# Side-chain swaps in a nanobody against a DUF3368 protein

The target is a bacterial DUF3368 domain-containing protein.

Target sequence: MIVISNTGPLVALAKLDRMDLLNQLVPDGVFIPHIIQRELWAKSSFESAALEAALDGFIQVRSKPETVPVAVELATMYLDEGEKQVVRLAASLDEPLFVLLDDNAGRKAAQKLDLAITGTAGLLVSAKKQGLIPAVIPLLEALRTHGYWLSDELVEHVRRLVKE

Starting nanobody, numbered sequentially along the chain: QVQLVESGGGLVQPGGSLRLSCVDSRSTLSTSVMNWYRQAPGKERELVAALQPLGRTFYADSVKGRFTISRDNAKNTVYLQMRDLKPEDTAVYYCNLIEYEFFTPSPWGQGTQVTVSS

This is the structural model for those sequences.
Amino acid sequence: MIVISNTGPLVALAKLDRMDLLNQLVPDGVFIPHIIQRELWAKSSFESAALEAALDGFIQVRSKPETVPVAVELATMYLDEGEKQVVRLAASLDEPLFVLLDDNAGRKAAQKLDLAITGTAGLLVSAKKQGLIPAVIPLLEALRTHGYWLSDELVEHVRRLVKE
Amino acid sequence: QVQLVESGGGLVQPGGSLRLSCVDSRSTLSTSVMNWYRQAPGKERELVAALQPLGRTFYADSVKGRFTISRDNAKNTVYLQMRDLKPEDTAVYYCNLIEYEFFTPSPWGQGTQVTVSS
């Protein structure tokens, strides 16, 4: 199972200094379209070393499709360009995959296209269930202190889910 | 935890057909990616087919056009319909699921043996 990723989740893992989790959870490979690579390179320098190491290593770039079916076009036409290319790339592949997205609009578009999705919180829950981390909630709170916006509803949902 | 039970394997001649079943005791099929894998003696386990919640499918090239994955949510059952079986299809067949949001595969069951020989 491969992952097609958006910018937000990668930046979040870099801020936690836990890019290693993504590599361990997704051994079959993590892929991004060119626009996401450009967005990551435009980020500020204090998390950029971890992002650059991942881009030189386990994260690979794939070309977006030139054309898409009408159903894919309609589902994605109002997304920002980064999310649009992520969802369109994922929809074009004949491979078992998950799409890594945190934004509701992108997630809804992926769901309409029957693409399996996960997000930053979902990766951390998976990491705990696989014994890679002892707790999820401390990492979500750490993201807030680094300026990553998380709703109280999401954090409380995860807290109930992981019984922390 | 999810408990998946595979069945429907057996001995069949080349060109024959079998239908494998995978039953989920926990009723999570409608919200999960369902997978069929196989493992031949001395080989690594390989993905054969996948079914997503709304019907999107994937098949390995070696089985395209011969195998069909489907589900019956009312019976909490996933099927692998195998047609035009070949000796190369001889393996233990396993199913698992991955819940939509959390990227966590279910534990492996005992599997069901398929043997294709004359």
């Amino acid at each position: 199972m491969i992952v097609i990723s958006n910018t937000g989740p990668l930046v979040a893992l870099a801020k936690l200094d836990r890019m290693d989790l993504l590599n361990q959870l997704v051994p079959d490979g993590v892929f991004i379209p060119h626009i996401i690579q450009r967005e990551l390179w435009a980020k500020s320098s204090f998390e950029s070393a971890a992002l650059e190491a991942a881009l030189d290593g386990f994260i690979q770039v794939r070309s977006k499709p030139e054309t898409v079916p009408v159903a894919v076009e309609l589902a994605t036409m109002y997304l920002d360009e980064g999310e649009k290319q992520v969802v369109r790339l994922a929809a074009s592949l004949d491979e078992p995959l998950f799409v890594l997205l945190d934004d509701n609009a992108g997630r809804k578009a992926a769901q309409k296209l029957d693409l399996a999705i996960t997000g930053t919180a979902g990766l951390l829950v998976s990491a705990k269930k696989q014994g890679l981390i002892p707790a999820v909630i401390p990492l979500l709170e750490a993201l807030r202190t680094h300026g990553y916006w998380l709703s109280d509803e999401l954090v409380e949902h995860v807290r109930r889910l992981v019984k922390e | 935890q999810v408990q998946l039970v595979e069945s429907g394997g057996g001995l069949v001649q080349p060109g024959g057909s079998l239908r494998l079943s995978c039953v989920d005791s926990r009723s999570t099929l409608s919200t999960s990616v369902m997978n069929w894998y196989r493992q031949a003696p001395g080989k690594e386990r390989e993905l054969v087919a996948a079914l997503q919640p709304l019907g999107r499918t994937f098949y390995a090239d070696s089985v395209k056009g011969r195998f069909t994955i489907s589900r019956d949510n009312a019976k909490n059952t996933v099927y692998l319909q195998m047609r035009d079986l070949k000796p190369e299809d001889t393996a233990v067949y396993y199913c698992n699921l991955i819940e939509y949001e959390f990227f966590t595969p279910s534990p492996w069951g005992q599997g069901t043996q398929v043997t294709v020989s004359s």

All structures and binding outcomes here are computed predictions, not measurements.

## CDR3 and the flank of CDR2

Is a mutant with the binder's Glu99 to Arg and Phe103 to Ile likely to gain or lose affinity?

Neither: predicted affinity holds, so the starting design remains the incumbent, the best so far. In CDR3, position 99 makes no steady contact with either charge. Ile103 keeps the backbone hydrogen bond to target Ser126 and the packing on Leu25 and Phe98, trading Val26 for Thr118 and Leu123. This largely nonpolar patch seems to accept either hydrophobic shape.

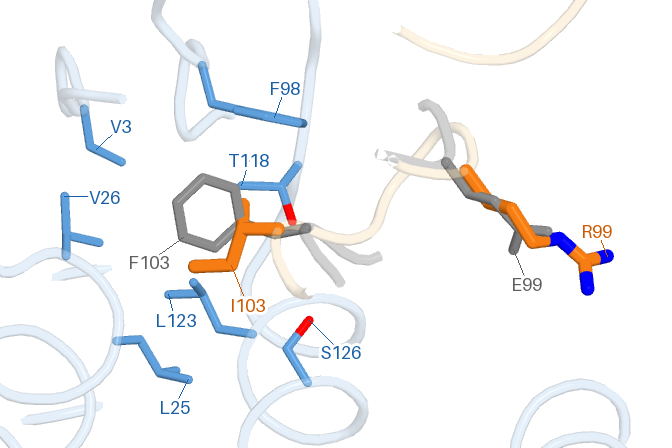
Phe103 to Ile and Glu99 to Arg, with old side chains gray, new ones orange, and target residues including Leu25, Phe98 and Leu123 blue. The close-ups each come from a single predicted structure, whose polar contacts are dashed; the discussion ignores those that don't recur across predictions.

Will the target be bound less tightly after Phe58 to Ile?

No, about equally in the model, and the incumbent stays. The CDR2 ring lies along the target's Asp94, Glu95 and Pro96 loop. Isoleucine reaches only the last two, which suggests that nonpolar cover there is enough.

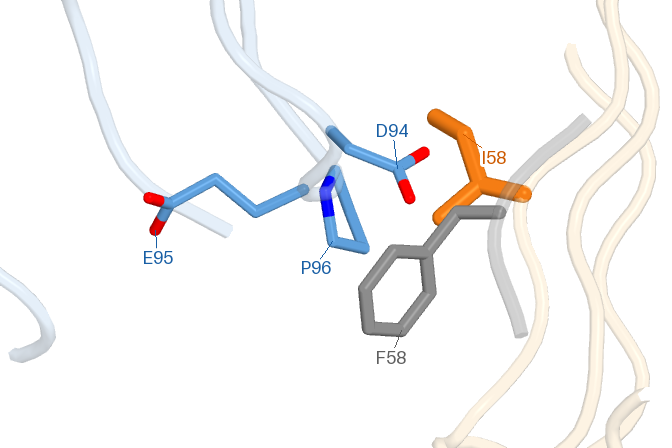
Phe58 to Ile beside target Asp94, Glu95 and Pro96.

Would the binder hold on more firmly with Thr104 to Val?

Yes, more firmly by prediction, and this mutant becomes the incumbent. Both CDR3 side chains rest on target Lys129, so no new partner explains the gain. Valine replaces a hydroxyl with a methyl, which may better suit the lysine's hydrocarbon stem.

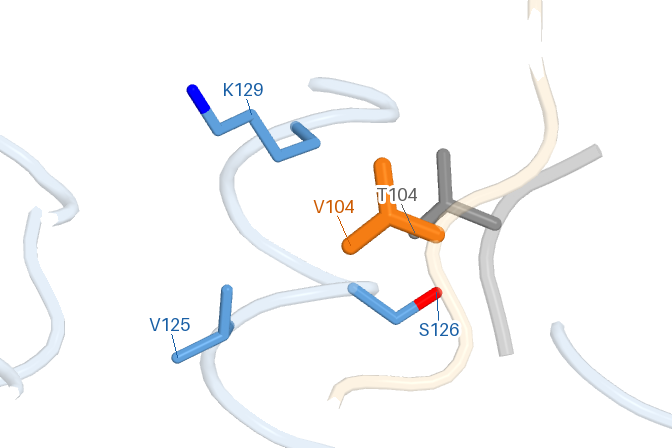
Thr104 to Val near target Val125, Ser126 and Lys129.

Does Ala50 to Phe affect binding?

It doesn't appear to in the model, so the swap is not kept. In CDR2, alanine only grazes target Pro96, whereas the ring packs against Pro96 and Met1. However, binder Val33 loses target Phe98, and binder Tyr100 loses its hydrogen bond to the Leu115 backbone. Gains and losses may cancel.

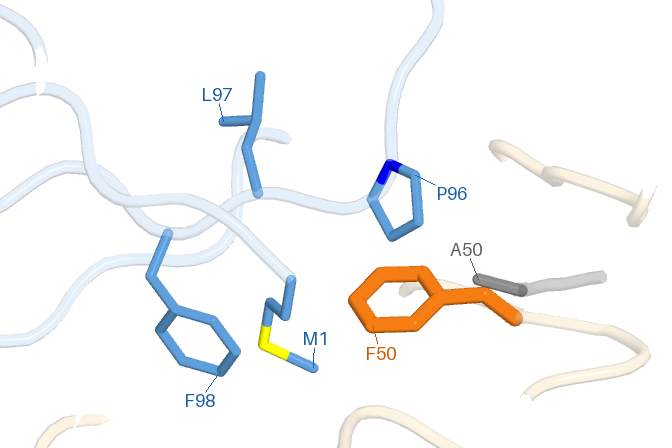
Ala50 to Phe near target Met1, Pro96 and Phe98.

## The CDR2 turn and its CDR3 counterparts

Do Gln52 to Asn and Phe102 to Leu compromise binding?

Yes, predicted binding falls sharply, and both are dropped. Gln52 touches the target only lightly in the incumbent. The shorter Asn52 hydrogen-bonds to the target's Asp114 backbone, but binder residues 54, 55 and 56 all lose their backbone bonds to Asp114. In CDR3, Leu102 keeps target Leu161 while losing Val125 and His157. The disturbed CDR2 turn is a plausible cause, though the swaps are not separated.

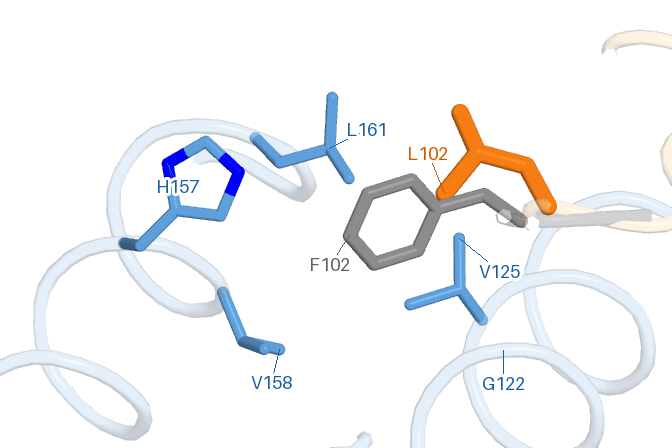
Phe102 to Leu near target Val125, His157 and Leu161.

Is a mutant with Arg56 to Asn and Pro105 to Asp going to bind worse?

Yes, far worse by prediction, and it is discarded. Arg56 hydrogen-bonds to the backbone of target Ala91 and Leu93, bonds to Asp114 through its own backbone, and packs on Asp114 and Leu115. Pro105 in CDR3 merely brushes target Ser126 and Gln130. The mutant cannot be placed reliably, so its contacts are unknown. Asparagine probably lacks arginine's reach, and removing proline may loosen CDR3.

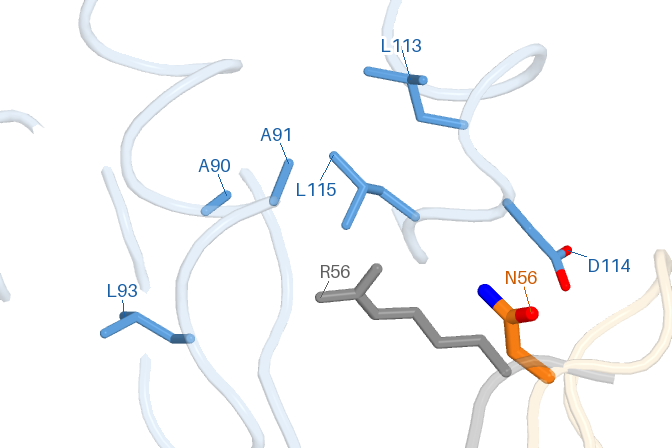
Arg56 to Asn near target Ala91, Leu93 and Asp114.

Are Tyr100 to Arg and Val104 to Arg likely to raise or lower affinity?

They lower predicted affinity, so the incumbent stands. Tyr100 in CDR3 packs on target Gln111, Ala116 and Ile117 and hydrogen-bonds to the Leu115 backbone, while Arg100 only skims that surface. Arg104 puts a positive charge beside target Lys129. Lost packing and repulsion could both contribute.

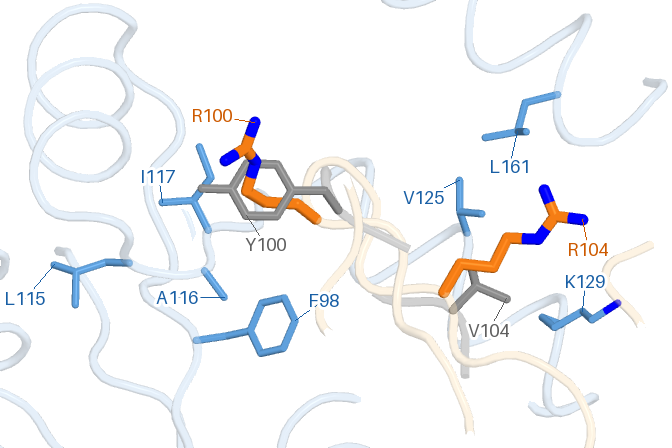
Tyr100 to Arg and Val104 to Arg, with target Ala116, Ile117 and Lys129.

Will the target be held less tightly after Gly55 to Leu and Arg56 to Lys?

Yes, less tightly in the model, and neither is kept. Both positions retain their backbone bonds to target Asp114, but lysine loses arginine's bonds to Ala91 and Leu93 and its packing on Leu115. Charge alone seems a poor substitute for arginine's broad hydrogen-bonding head, although replacing a flexible glycine may also strain the turn.

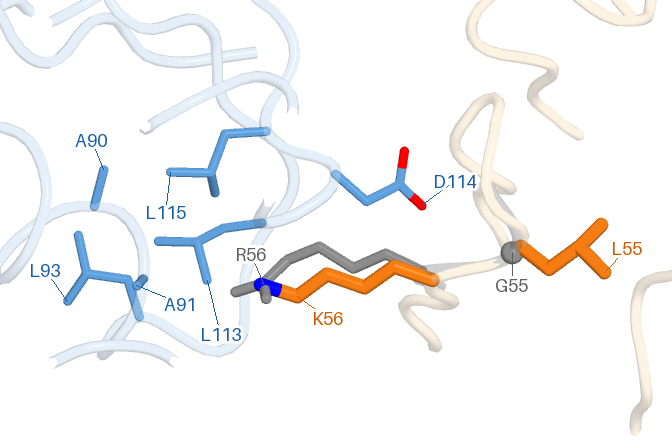
Arg56 to Lys and Gly55 to Leu near target Ala91, Leu93 and Asp114.

Would Leu54 to Asn with Gly55 to Gln give a firmer hold?

No, the predicted hold is weaker, and the incumbent remains. Asn54 still packs on target Asp114, but now bonds to its backbone in place of the bond that Leu54's own backbone made. Gln55 makes no steady contact. Binder Arg56 also lets go of Asp114, and framework Lys64 loses its salt bridge to target Asp94, suggesting that the turn has shifted.

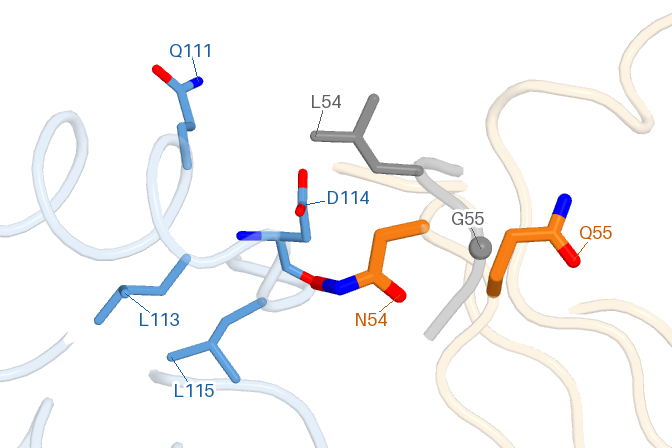
Leu54 to Asn and Gly55 to Gln near target Leu113, Asp114 and Leu115.

Do Gln52 to Phe and Val104 to His affect binding?

They seem to: modelled binding weakens, so both are dropped. Phe52 packs on target Ala116, and His104 rests on Lys129 as valine does. Elsewhere, binder Val33, Arg56 and Glu101 lose contacts with target Phe98, Ala91 and Thr118, respectively. Either bulkier side chain might unsettle the fit.

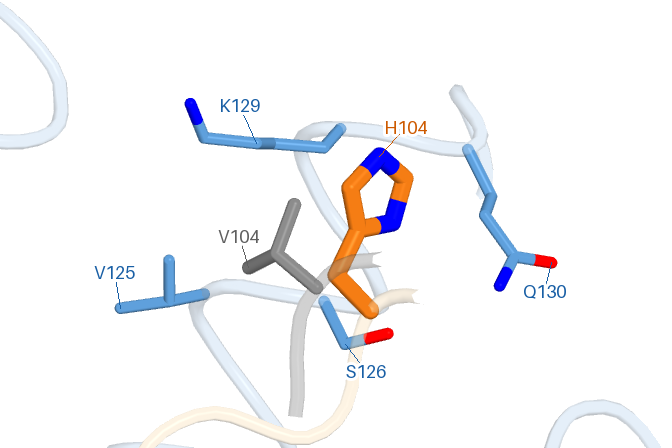
Val104 to His near target Ser126, Lys129 and Gln130.

## The hydrophobic stretch of CDR3

Do Phe102 to Leu and Phe103 to Ile compromise binding?

They don't: predicted binding strengthens, and both join Val104 in the new incumbent. Leu102 keeps target Val125 and trades His157 and Leu161 for Lys129. Ile103 keeps target Phe98, Thr118, Leu123 and the Ser126 hydrogen bond, and reaches Leu25 instead of Val26. Binder Val104 gains target Gln130. Smaller branched side chains may seat the loop better against this helix. Each swap has appeared before without a gain, so the combination seems to matter.

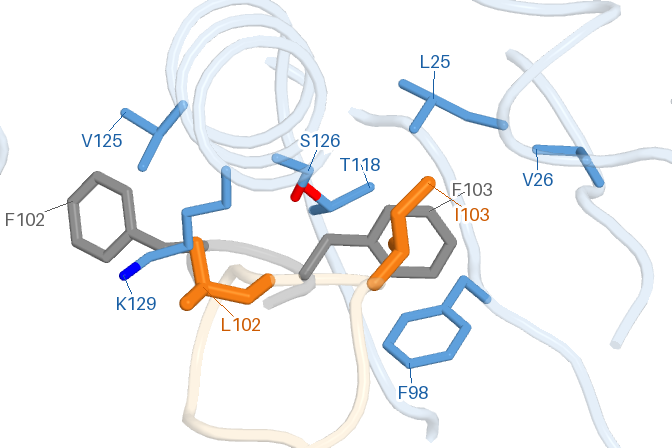
Phe103 to Ile and Phe102 to Leu, with target Leu25, Phe98, Val125 and Lys129.

## Around the target's Pro96 and Ile117

Is a mutant with Phe58 to Asn and Ser106 to Gly going to bind worse?

Yes, much worse by prediction, and it is set aside. Asn58 keeps all three partners on the target loop and adds a bond to the Glu95 backbone, while binder Arg56 loses target Leu93. Position 106 in CDR3 has no steady contact either way. These changes hardly explain so large a drop; lost nonpolar cover or a floppier CDR3 might.

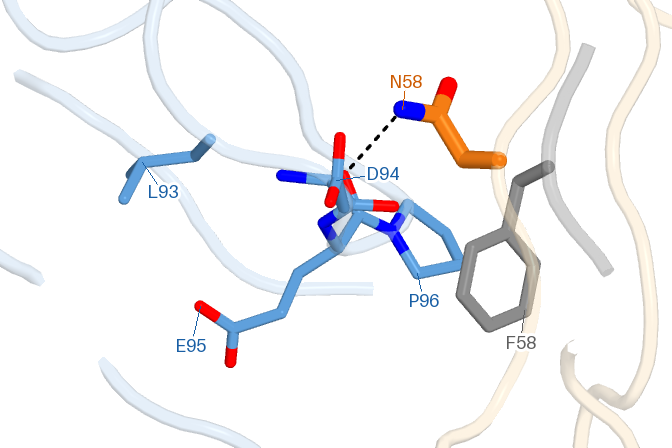
Phe58 to Asn beside target Asp94, Glu95 and Pro96.

Are Leu54 to Tyr and Phe58 to Met likely to raise or lower affinity?

They lower predicted affinity greatly, leaving the incumbent in place. Tyr54 keeps leucine's contacts with target Asp114. Met58 loses target Asp94, but so did the tolerated Ile58, so the contacts do not account for this result.

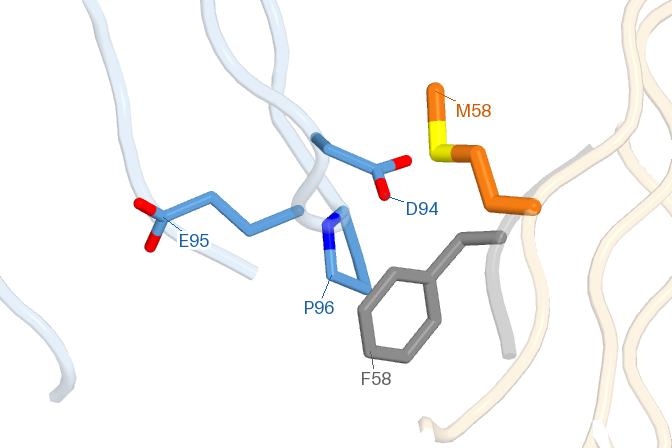
Phe58 to Met beside target Asp94, Glu95 and Pro96.

Will the target be bound less tightly after Ala50 to Phe and Thr57 to Ala?

No, more tightly in the model, making this the incumbent. Phe50 packs on target Met1, Pro96 and Phe98, where alanine has no steady contact. Ala57, also in CDR2, gives up a faint touch on target Asp94. Binder Val33 regains target Phe98, and Gln52 bonds to the Asp114 backbone. Phe50 was neutral earlier, when it missed Phe98, so it may need Ala57 or the altered CDR3 to fit well.

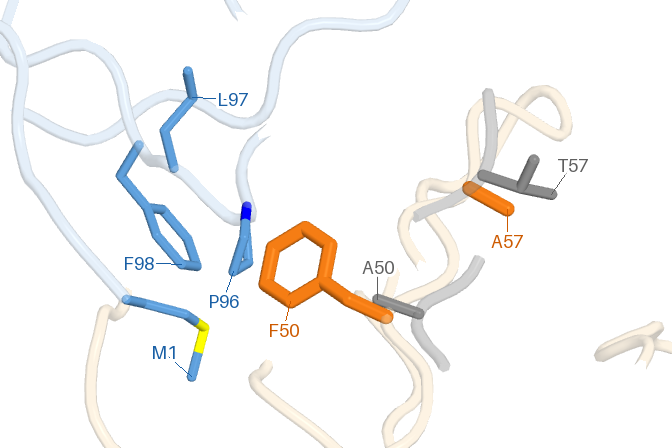
Ala50 to Phe and Thr57 to Ala, with target Met1, Pro96 and Phe98.

Would the binder grip more firmly with Tyr100 to Phe?

No, about as firmly by prediction, so tyrosine stays. Removing the hydroxyl turns a hydrogen bond with target Gln111 into packing, and the ring still covers Ile117. The ring appears to be what counts.

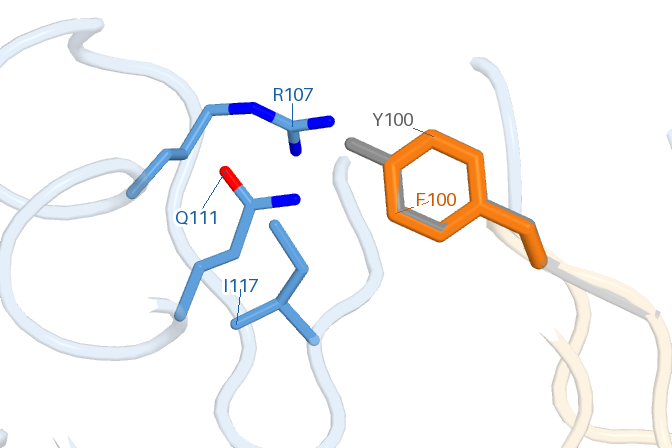
Tyr100 to Phe near target Arg107, Gln111 and Ile117.

Does Phe50 to Tyr affect binding?

It seems to: predicted binding weakens, and phenylalanine is retained. Tyr50 keeps target Met1 and Pro96 but loses Phe98. Binder Val33 also loses Phe98, and Gln52 loses its Asp114 bond. The added hydroxyl probably fits poorly in this nonpolar cluster.

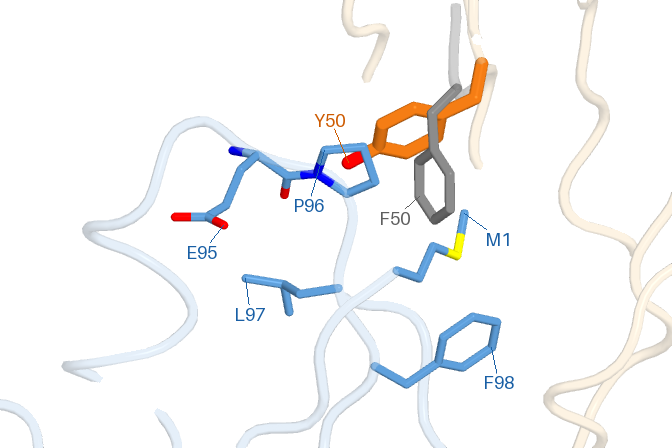
Phe50 to Tyr near target Met1, Pro96 and Phe98.

## What the predictions favor

The best design carries Phe50, Ala57, Leu102, Ile103 and Val104. It is predicted to bind far better than the start, with moderate confidence in the modelled interface.

Its sequence: QVQLVESGGGLVQPGGSLRLSCVDSRSTLSTSVMNWYRQAPGKERELVAFLQPLGRAFYADSVKGRFTISRDNAKNTVYLQMRDLKPEDTAVYYCNLIEYELIVPSPWGQGTQVTVSS

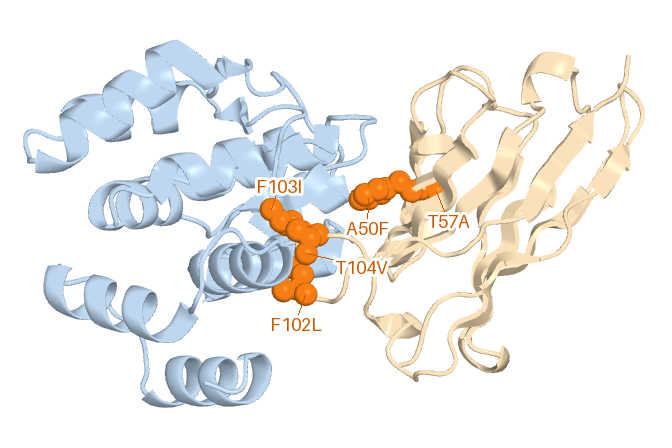
The final complex, with the target pale blue, the binder pale orange and changed side chains as orange spheres.

The predictions favor nonpolar cover for the target's Met1, Pro96 and Phe98, with phenylalanine at binder position 50 and phenylalanine or isoleucine at 58. In CDR3 they favor an aromatic ring at 100 over target Ile117, followed by branched hydrophobic side chains at 102 to 104 against Leu25, Phe98 and the helix from Leu123 to Gln130.

The polar anchors to preserve are the binder's Gln52, Leu54, Gly55 and Arg56 around target Asp114, with arginine reaching the Ala91 and Leu93 backbone. Salt bridges from binder Lys64 to target Asp94 and binder Glu101 to target Arg107 persist, though neither is tested directly.

The clearest thing to avoid is a hydroxyl on the ring at 50. Paired swaps also argue, less directly, against remodelling the CDR2 turn, making 58 polar, replacing the ring at 100 with arginine, or putting a positive charge next to target Lys129.